# An antibody Fv against a Sphingomonas PqqD family protein

The target, a PqqD family protein from an unclassified Sphingomonas: METRQVIFRKNIGQFLETEIDGEAVLMKVETGRFNALKETGMAIWQAIDGHRDPAAIAASLAERYDIAPDICAADIDAFLRELEQAGFVVAA

The starting Fv, with its heavy (H:) and light (L:) chains each numbered sequentially: VH: QVQLQESGPGLVKPSQTLSLTCTVSGYSITDLSYWNWIRQHPGKGLEWIGYINFRGSTRYNPSLKSRVTISRDTSKNQFSLKLSSVTAADTAVYYCARKSQGLDYWGQGTLVTVSS VL: DVVMTQSPLSLPVTLGQPASISCRSSQSELSPGFSEIVEWFQQRPGQSPRLLIYGTSNRASGVPDRFSGSGSGTDFTLKISRVEAEDVGVYYCYQNTDDSATFGQGTKLEIK

Predicted starting complex, target first:
Amino acid sequence: METRQVIFRKNIGQFLETEIDGEAVLMKVETGRFNALKETGMAIWQAIDGHRDPAAIAASLAERYDIAPDICAADIDAFLRELEQAGFVVAA
Amino acid sequence: QVQLQESGPGLVKPSQTLSLTCTVSGYSITDLSYWNWIRQHPGKGLEWIGYINFRGSTRYNPSLKSRVTISRDTSKNQFSLKLSSVTAADTAVYYCARKSQGLDYWGQGTLVTVSS
Amino acid sequence: DVVMTQSPLSLPVTLGQPASISCRSSQSELSPGFSEIVEWFQQRPGQSPRLLIYGTSNRASGVPDRFSGSGSGTDFTLKISRVEAEDVGVYYCYQNTDDSATFGQGTKLEIK
Repeated sequence: METRQVIFRKNIGQFLETEIDGEAVLMKVETGRFNALKETGMAIWQAIDGHRDPAAIAASLAERYDIAPDICAADIDAFLRELEQAGFVVAA
Repeated sequence: QVQLQESGPGLVKPSQTLSLTCTVSGYSITDLSYWNWIRQHPGKGLEWIGYINFRGSTRYNPSLKSRVTISRDTSKNQFSLKLSSVTAADTAVYYCARKSQGLDYWGQGTLVTVSS
Repeated sequence: DVVMTQSPLSLPVTLGQPASISCRSSQSELSPGFSEIVEWFQQRPGQSPRLLIYGTSNRASGVPDRFSGSGSGTDFTLKISRVEAEDVGVYYCYQNTDDSATFGQGTKLEIK
């Protein structure tokens, strides 16, 4: 069974990014609504380049850390869907 | 120093339109921020009414949306609230406030009484 | 629509003792890496509200370090480590959403 592999890109122009205490904070420009990205969420966000599906993001994270993360491609896809729902990413 | 000041009539008759203006100094209302109206009924908590953002787009409290209009005059650096068809239930202290990372600057508030 | 529920609504505290105020959002929880943000306000008697905490845990300018905020998901807390007489007032939590913004009911802090 093949999982659906969507490549997302950041929704540039519709949000602003800043950092508070080493954590990324995203603001939706239209509403001023803020969300924080923490730990693995920040790592996934940093790996979004518009060319990686969830499996490629998982591979990128495994290369970046000495210990293989216990995050699978399905978890990354679910997280990206939450970012899409909030308006921070769109399908590439 | 950013400052906000509410102005407008303190007494409004039922069925009329409540109209308030917030004058902003020390910051342009067209720079990145969200310009809010918030009210507080006597002895009660805070109720968000709505905002107009730095681009002129608005959002309103769903419970008030049919009666609320927020607008701005960028040449005077002011934004305004109109609340139509008022009743005694609209008696409250009305605040204007700026949202940046948070609602960080508030006016002093102005009491509006709706009475015959 | 989102409802912010504060507890307790009335909080009598002895001077110098800690105080804790809870705020719960009616929103569904997000994944652990993706958090909602709340703000906390103090309203002293006869005054406008004052921003205490933004971004869930960041003290606004001029706010004493005895105030701290924390939480994630749907549960948020404001703590005062040692209550002083000037802390008397009503405290509100606040959340912005895409469609609206909502204050909690308020918690009245009094010295007993």

Every structure here is computed, and each outcome rests on a predicted interface score, with no affinity measured.

## Around the target's Val29 and Glu82

What happens when the first template, the starting Fv, receives H:Y34W + L:S31N?

The variant comes out behind in the prediction. In CDR-H1, H:Trp34 keeps the tyrosine's contacts with the target's Met27, Val29, Thr31 and Gly32 and adds Glu30. In CDR-L1, L:Asn31 reaches the target's Phe79 but loses the serine's side-chain hydrogen bond to Glu82. That bond may matter more than the added packing, though either mutation could be responsible.

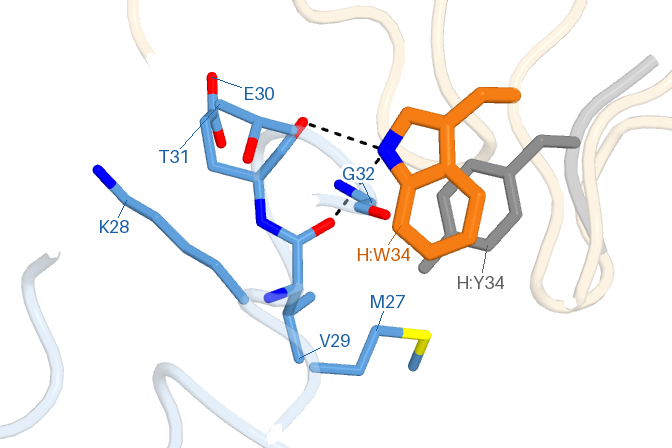
H:Y34W beside the target's Met27 to Gly32, with the old side chain gray, the new one orange and target residues blue. Dashes in these pictures mark polar contacts in a single prediction; a bond that most other predictions lack is treated as absent in the text.

How does H:L32I + L:F34G fare?

It is far inferior by the score, and the model cannot place the Fv with confidence. H:Leu32 lay against the target's Leu16 and Met27, while L:Phe34 covered a largely hydrophobic patch formed by Asn35, Leu37, Phe79, Glu82, Leu83, Ala86 and Phe88. Stripping away that ring is the likelier cause, since isoleucine is a mild change from leucine.

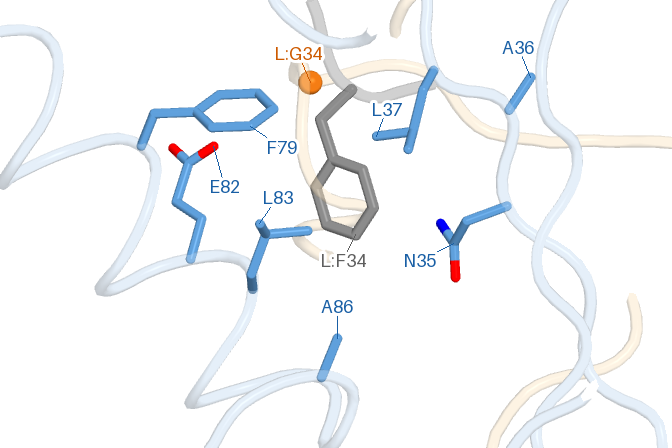
L:F34G, with the variant laid onto the earlier pose, near the target's Leu37, Phe79 and Leu83.

What about L:F34M + L:N96Q?

This pair comes out ahead in the prediction and becomes the template. L:Met34 no longer reaches the target's Ala86 and Phe88, but its flexible, nonpolar chain covers the rest of the patch. In CDR-L3, L:Gln96 keeps a hydrogen bond to the target's Thr31 backbone and trades the one to Gly32 for a backbone bond with Arg33. H:Tyr51 loses its bond to Thr31. The gain cannot be assigned to either mutation alone.

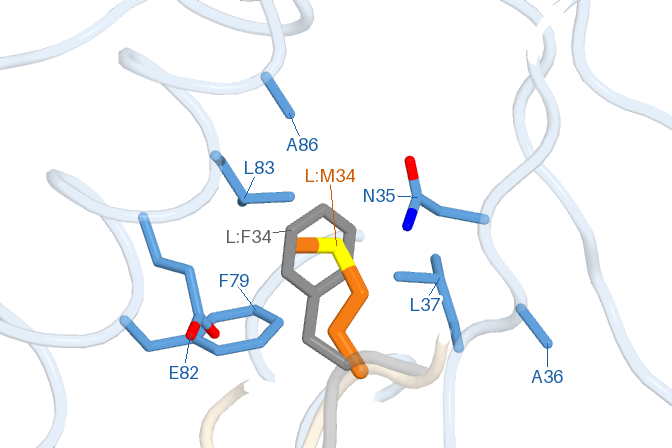
L:F34M among the target's Asn35, Leu37, Phe79, Glu82 and Leu83.

Does replacing two tyrosines, through H:Y51P + L:Y54H, make a difference?

The score is about level, so the template stays. H:Tyr51 in CDR-H2 rested on the target's Thr31, and the framework residue L:Tyr54 on its Ile20. Neither replacement keeps a consistent contact, which suggests that this packing contributes little.

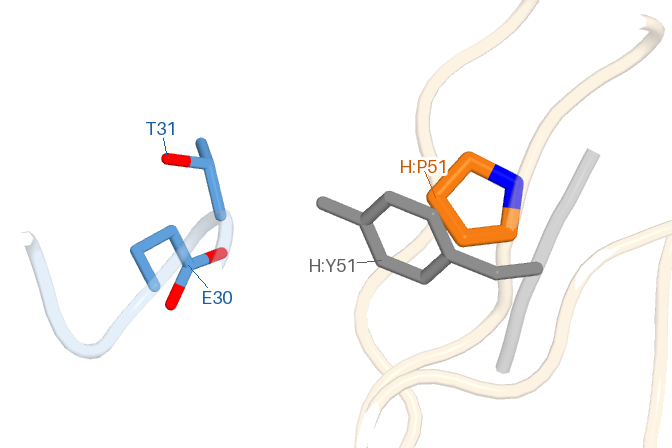
H:Y51P next to the target's Glu30 and Thr31.

Where does H:Q101N + L:L30H land?

It roughly ties with the template and is set aside. The shorter H:Asn101 in CDR-H3 only grazes the target's Phe34, on which the glutamine packed. L:His30 adds a hydrogen bond to the leucine's contact with the target's Glu82. Elsewhere, L:Met34 leaves Phe79, L:Ser35 loses its bond to Asn35, and L:Asp98 loses its salt bridge to Lys28. Gains and losses may cancel.

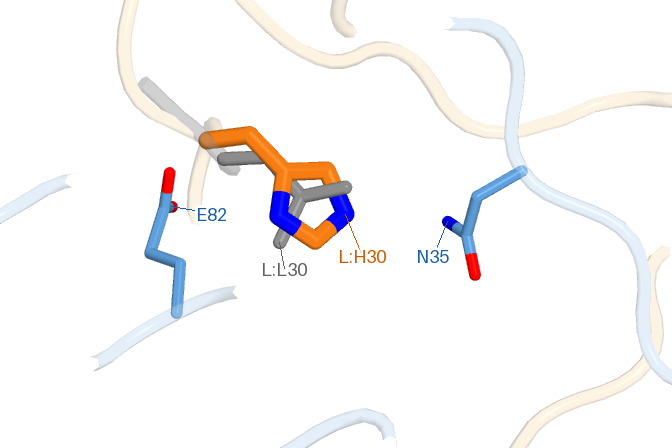
L:L30H with the target's Asn35 and Glu82.

## CDR-L1 along the target's Asn35 to Lys38

What follows from L:M34S + L:E36Q?

The prediction puts this variant behind. Small, polar L:Ser34 merely brushes the patch that methionine covered. L:Gln36 gives up the glutamate's salt bridge to the target's Arg33 and hydrogen bond to Asn35, and L:Ser35 also loses its bond to Asn35. Uncovering the patch is a plausible cause, though the pair does not isolate it.

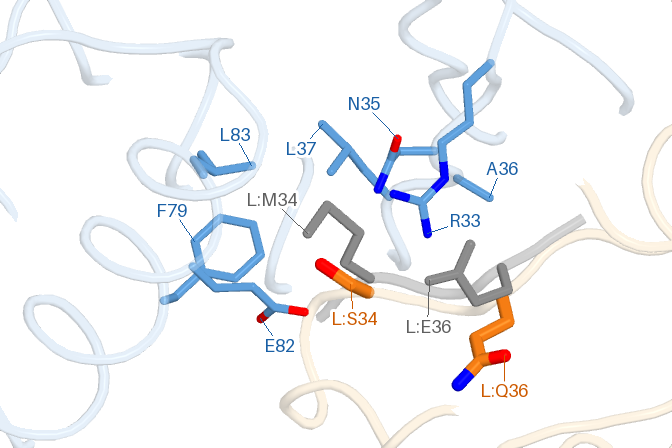
L:M34S + L:E36Q facing the target's Arg33, Asn35, Leu37 and Phe79.

How do the larger side chains of H:L32R + L:G33F affect the result?

There is little change by the score, and the template is kept. H:Arg32 contacts the target's Leu16 as well as Met27. L:Phe33 preserves the glycine's backbone bond with the target's Lys38 and spreads over Thr40, Gly41, Ile44, Ile71, Asp75 and Phe79. Meanwhile, the target's Lys28 loses its salt bridge with L:Asp98 and ends up near the like-charged H:Arg59, perhaps offsetting the new packing.

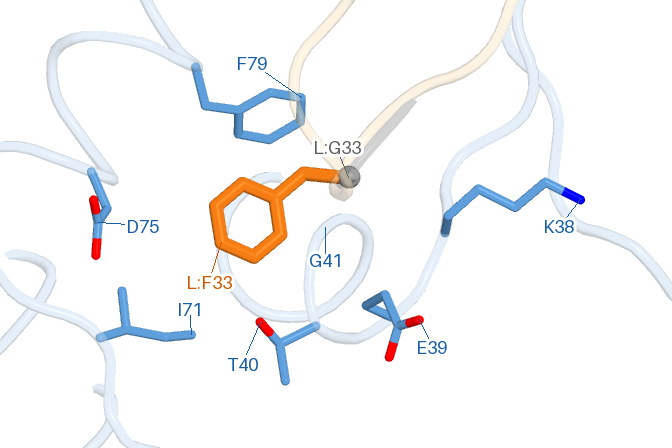
L:G33F beside the target's Lys38, Thr40, Gly41, Ile71, Asp75 and Phe79.

What does L:S35D do on its own?

It comes out about even and is not adopted. L:Asp35 retains the serine's backbone hydrogen bonds with the target's Asn35 and Ala36, and adds packing and a salt bridge with Lys38. Charge pairs at a surface compete with water, which may explain why this one earns nothing.

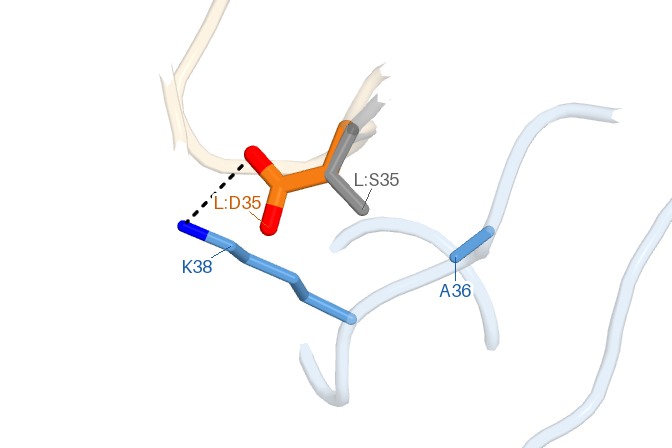
L:S35D near the target's Ala36 and Lys38.

And the two aromatics of L:L30W + L:S35F?

They leave the variant inferior by the score. L:Trp30 hardly meets the target's Glu82, against which the leucine sat. L:Phe35 leans on the target's Lys38 and keeps the backbone bond with Ala36, but loses the one to Asn35. One or both rings may be too bulky for the loop to lie as before.

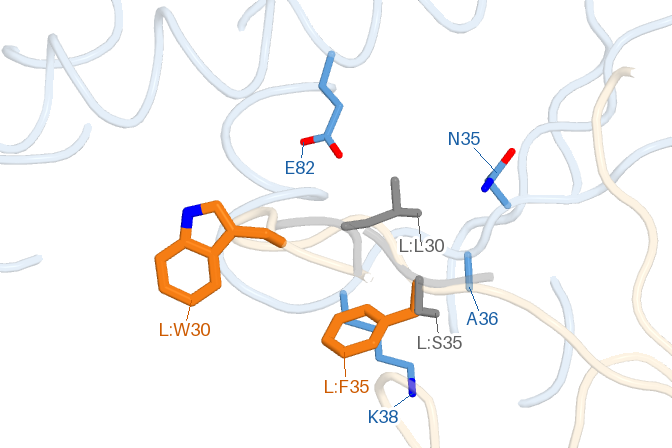
L:L30W + L:S35F with the target's Asn35, Ala36, Lys38 and Glu82.

How does H:F54D + L:S35T compare with the template?

It falls far behind in the prediction. H:Phe54 in CDR-H2 packed on the target's Val29, whereas H:Asp54 finds no lasting partner. L:Thr35 keeps the serine's backbone bonds and adds contact with the target's Ala36 and Lys38, and H:Tyr51 gains a bond to the Glu30 backbone. Suspicion therefore falls on the aspartate, which replaces nonpolar cover with a negative charge near the acidic Glu30, although it is never tested alone.

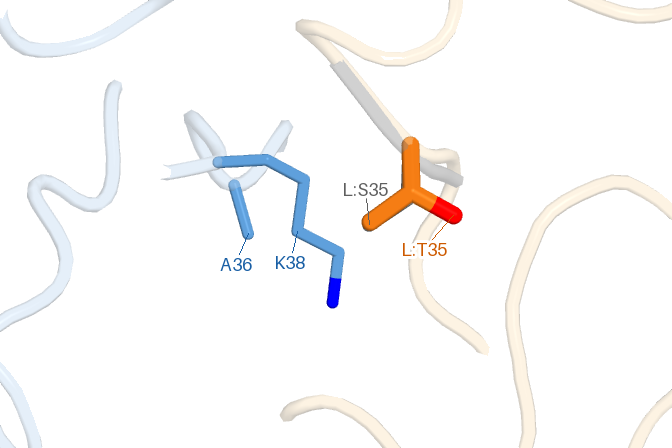
L:S35T beside the target's Ala36 and Lys38.

## CDR-L1 and the third CDRs

What comes of H:K99R + L:G33K?

The variant is superior by the score, and both mutations enter the template. In CDR-H3, H:Arg99 keeps the lysine's hydrogen bond to the target's Gly32 backbone and adds packing on Phe34. L:Lys33 holds the backbone bond with the target's Lys38 while laying its long chain against Gly41, Ile44 and Phe79. H:Tyr51 regains its bond to Thr31, and L:Gln96 leaves Arg33. The added packing may help, but the variant with L:Phe33 covered similar ground without a gain, so the credit remains open.

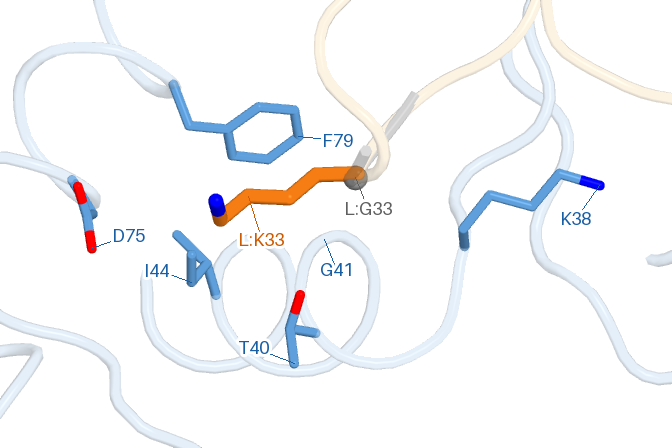
L:G33K among the target's Lys38, Gly41, Ile44 and Phe79.

What is the effect of L:E36I alone?

It comes out ahead in the prediction and is carried forward. The glutamate's salt bridge to the target's Arg33 and hydrogen bond to Asn35 disappear, and L:Ile36 only skims Phe34 and Asn35. The neighboring L:Ile37 gains the target's Val25, while L:Leu30 leaves Glu82 and L:Met34 leaves Phe79 and Leu83. These contacts do not readily explain the gain, and the loop may simply settle differently. The result also makes lost charge a less likely reason for the earlier setback with L:M34S + L:E36Q.

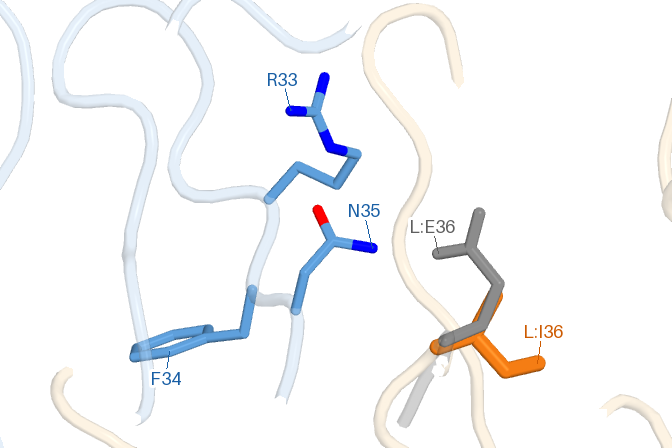
L:E36I near the target's Arg33, Phe34 and Asn35.

How does the new template respond to L:M34K + L:T97Y?

The variant is far inferior by the score, and the Fv adopts a different pose. L:Lys34 loses the methionine's packing on the target's Asn35, Leu37 and Glu82. L:Tyr97 has no stable contact either, though the threonine had only grazed the target's Arg33. A charge is probably unwelcome on the hydrophobic patch, but the tyrosine could share the blame.

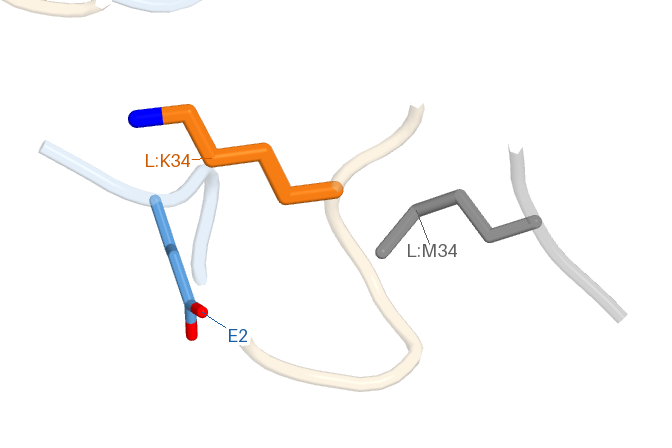
L:M34K, with the old binder laid onto the new pose and the target's Glu2 drawn.

What if the same position takes L:M34Y?

This single mutation puts the variant far behind in the prediction. L:Tyr34 keeps the methionine's contacts and adds the target's Phe79, so lost contact is not the explanation. Phenylalanine sat here in the starting Fv, which suggests that the hydroxyl suits the patch poorly or that the altered loop no longer accommodates a ring.

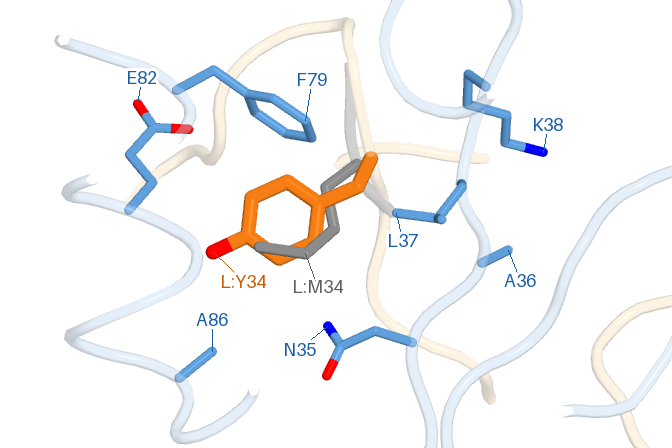
L:M34Y among the target's Asn35, Leu37, Phe79 and Glu82.

What does L:I37P do next to the target's strands?

By the score it is far inferior. L:Ile37 packed on the target's Val25, Phe34, Asn35 and Ala36, and proline keeps only Phe34. Farther away, H:Arg59 loses its salt bridge to the target's Glu30 and L:Ser57 its hydrogen bond to Asp21. H:Ser57 picks up Glu30 and L:Met34 regains Phe79, apparently without compensating. Proline probably both removes useful nonpolar bulk and constrains the backbone.

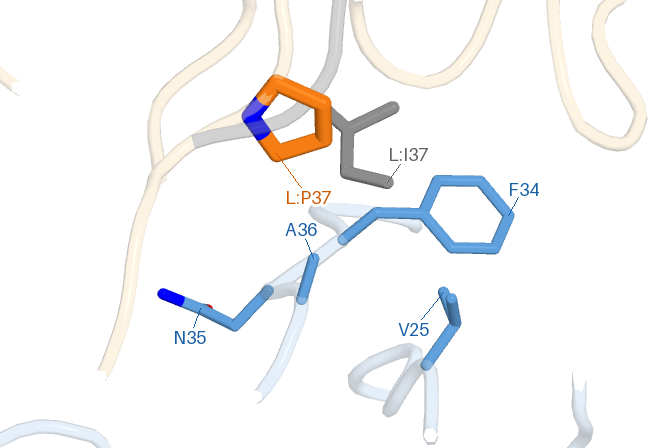
L:I37P against the target's Val25, Phe34, Asn35 and Ala36.

Does H:S100R alter anything?

The prediction hardly moves, and the template stands. Serine and arginine alike make only glancing contact with the target's Phe34, so this CDR-H3 side chain seems to play little part.

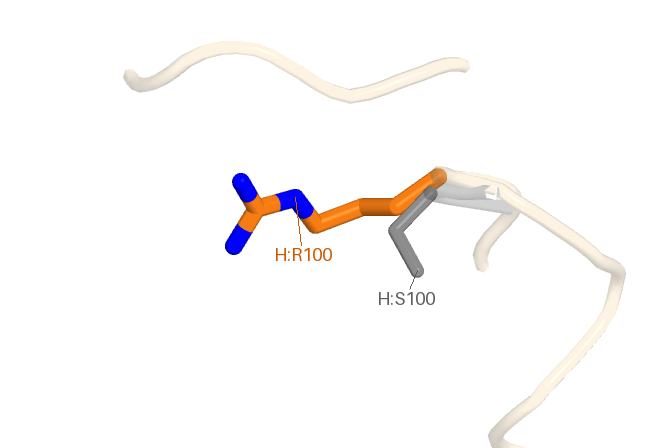
H:S100R, with no target residue close enough to be drawn.

## The whole interface

The best design carries H:K99R + L:G33K + L:F34M + L:E36I + L:N96Q. It comes out far ahead of the starting Fv in the prediction, with a confidently modelled interface.

Its sequence: VH: QVQLQESGPGLVKPSQTLSLTCTVSGYSITDLSYWNWIRQHPGKGLEWIGYINFRGSTRYNPSLKSRVTISRDTSKNQFSLKLSSVTAADTAVYYCARRSQGLDYWGQGTLVTVSS VL: DVVMTQSPLSLPVTLGQPASISCRSSQSELSPKMSIIVEWFQQRPGQSPRLLIYGTSNRASGVPDRFSGSGSGTDFTLKISRVEAEDVGVYYCYQQTDDSATFGQGTKLEIK

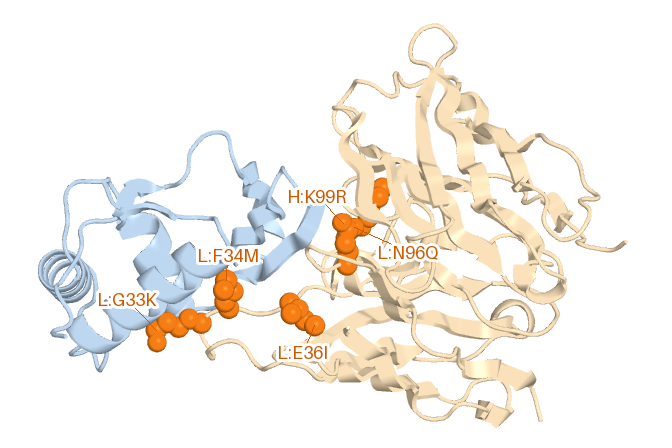
The final complex, with the target pale blue, the binder pale orange and the side chains that differ from the start as orange spheres.

The predictions favor an interface built on CDR-L1, whose backbone pairs with the target's Ala36 and Lys38. Position L:34 calls for a nonpolar side chain beside the target's Leu37, with methionine in the best design, and L:Ile37 supplies branched bulk over Val25 and Phe34. Isoleucine is preferred to glutamate at L:36 despite the lost salt bridge. Serine suffices at L:35, and L:Ser31 offers a hydrogen bond to the target's Glu82.

With support only from paired mutations, the predictions also favor L:Lys33 along the target's Ile44 and Phe79, H:Arg99 by Gly32 and Phe34, L:Gln96 at Thr31, and H:Phe54 over Val29.

The clearest things to avoid are tyrosine at L:34 and proline at L:37. Tiny or charged residues at L:34, aspartate at H:54, and large rings at L:30 and L:35 together also appear only in variants that fall behind. An extra salt bridge or a wider contact does not by itself improve predicted binding.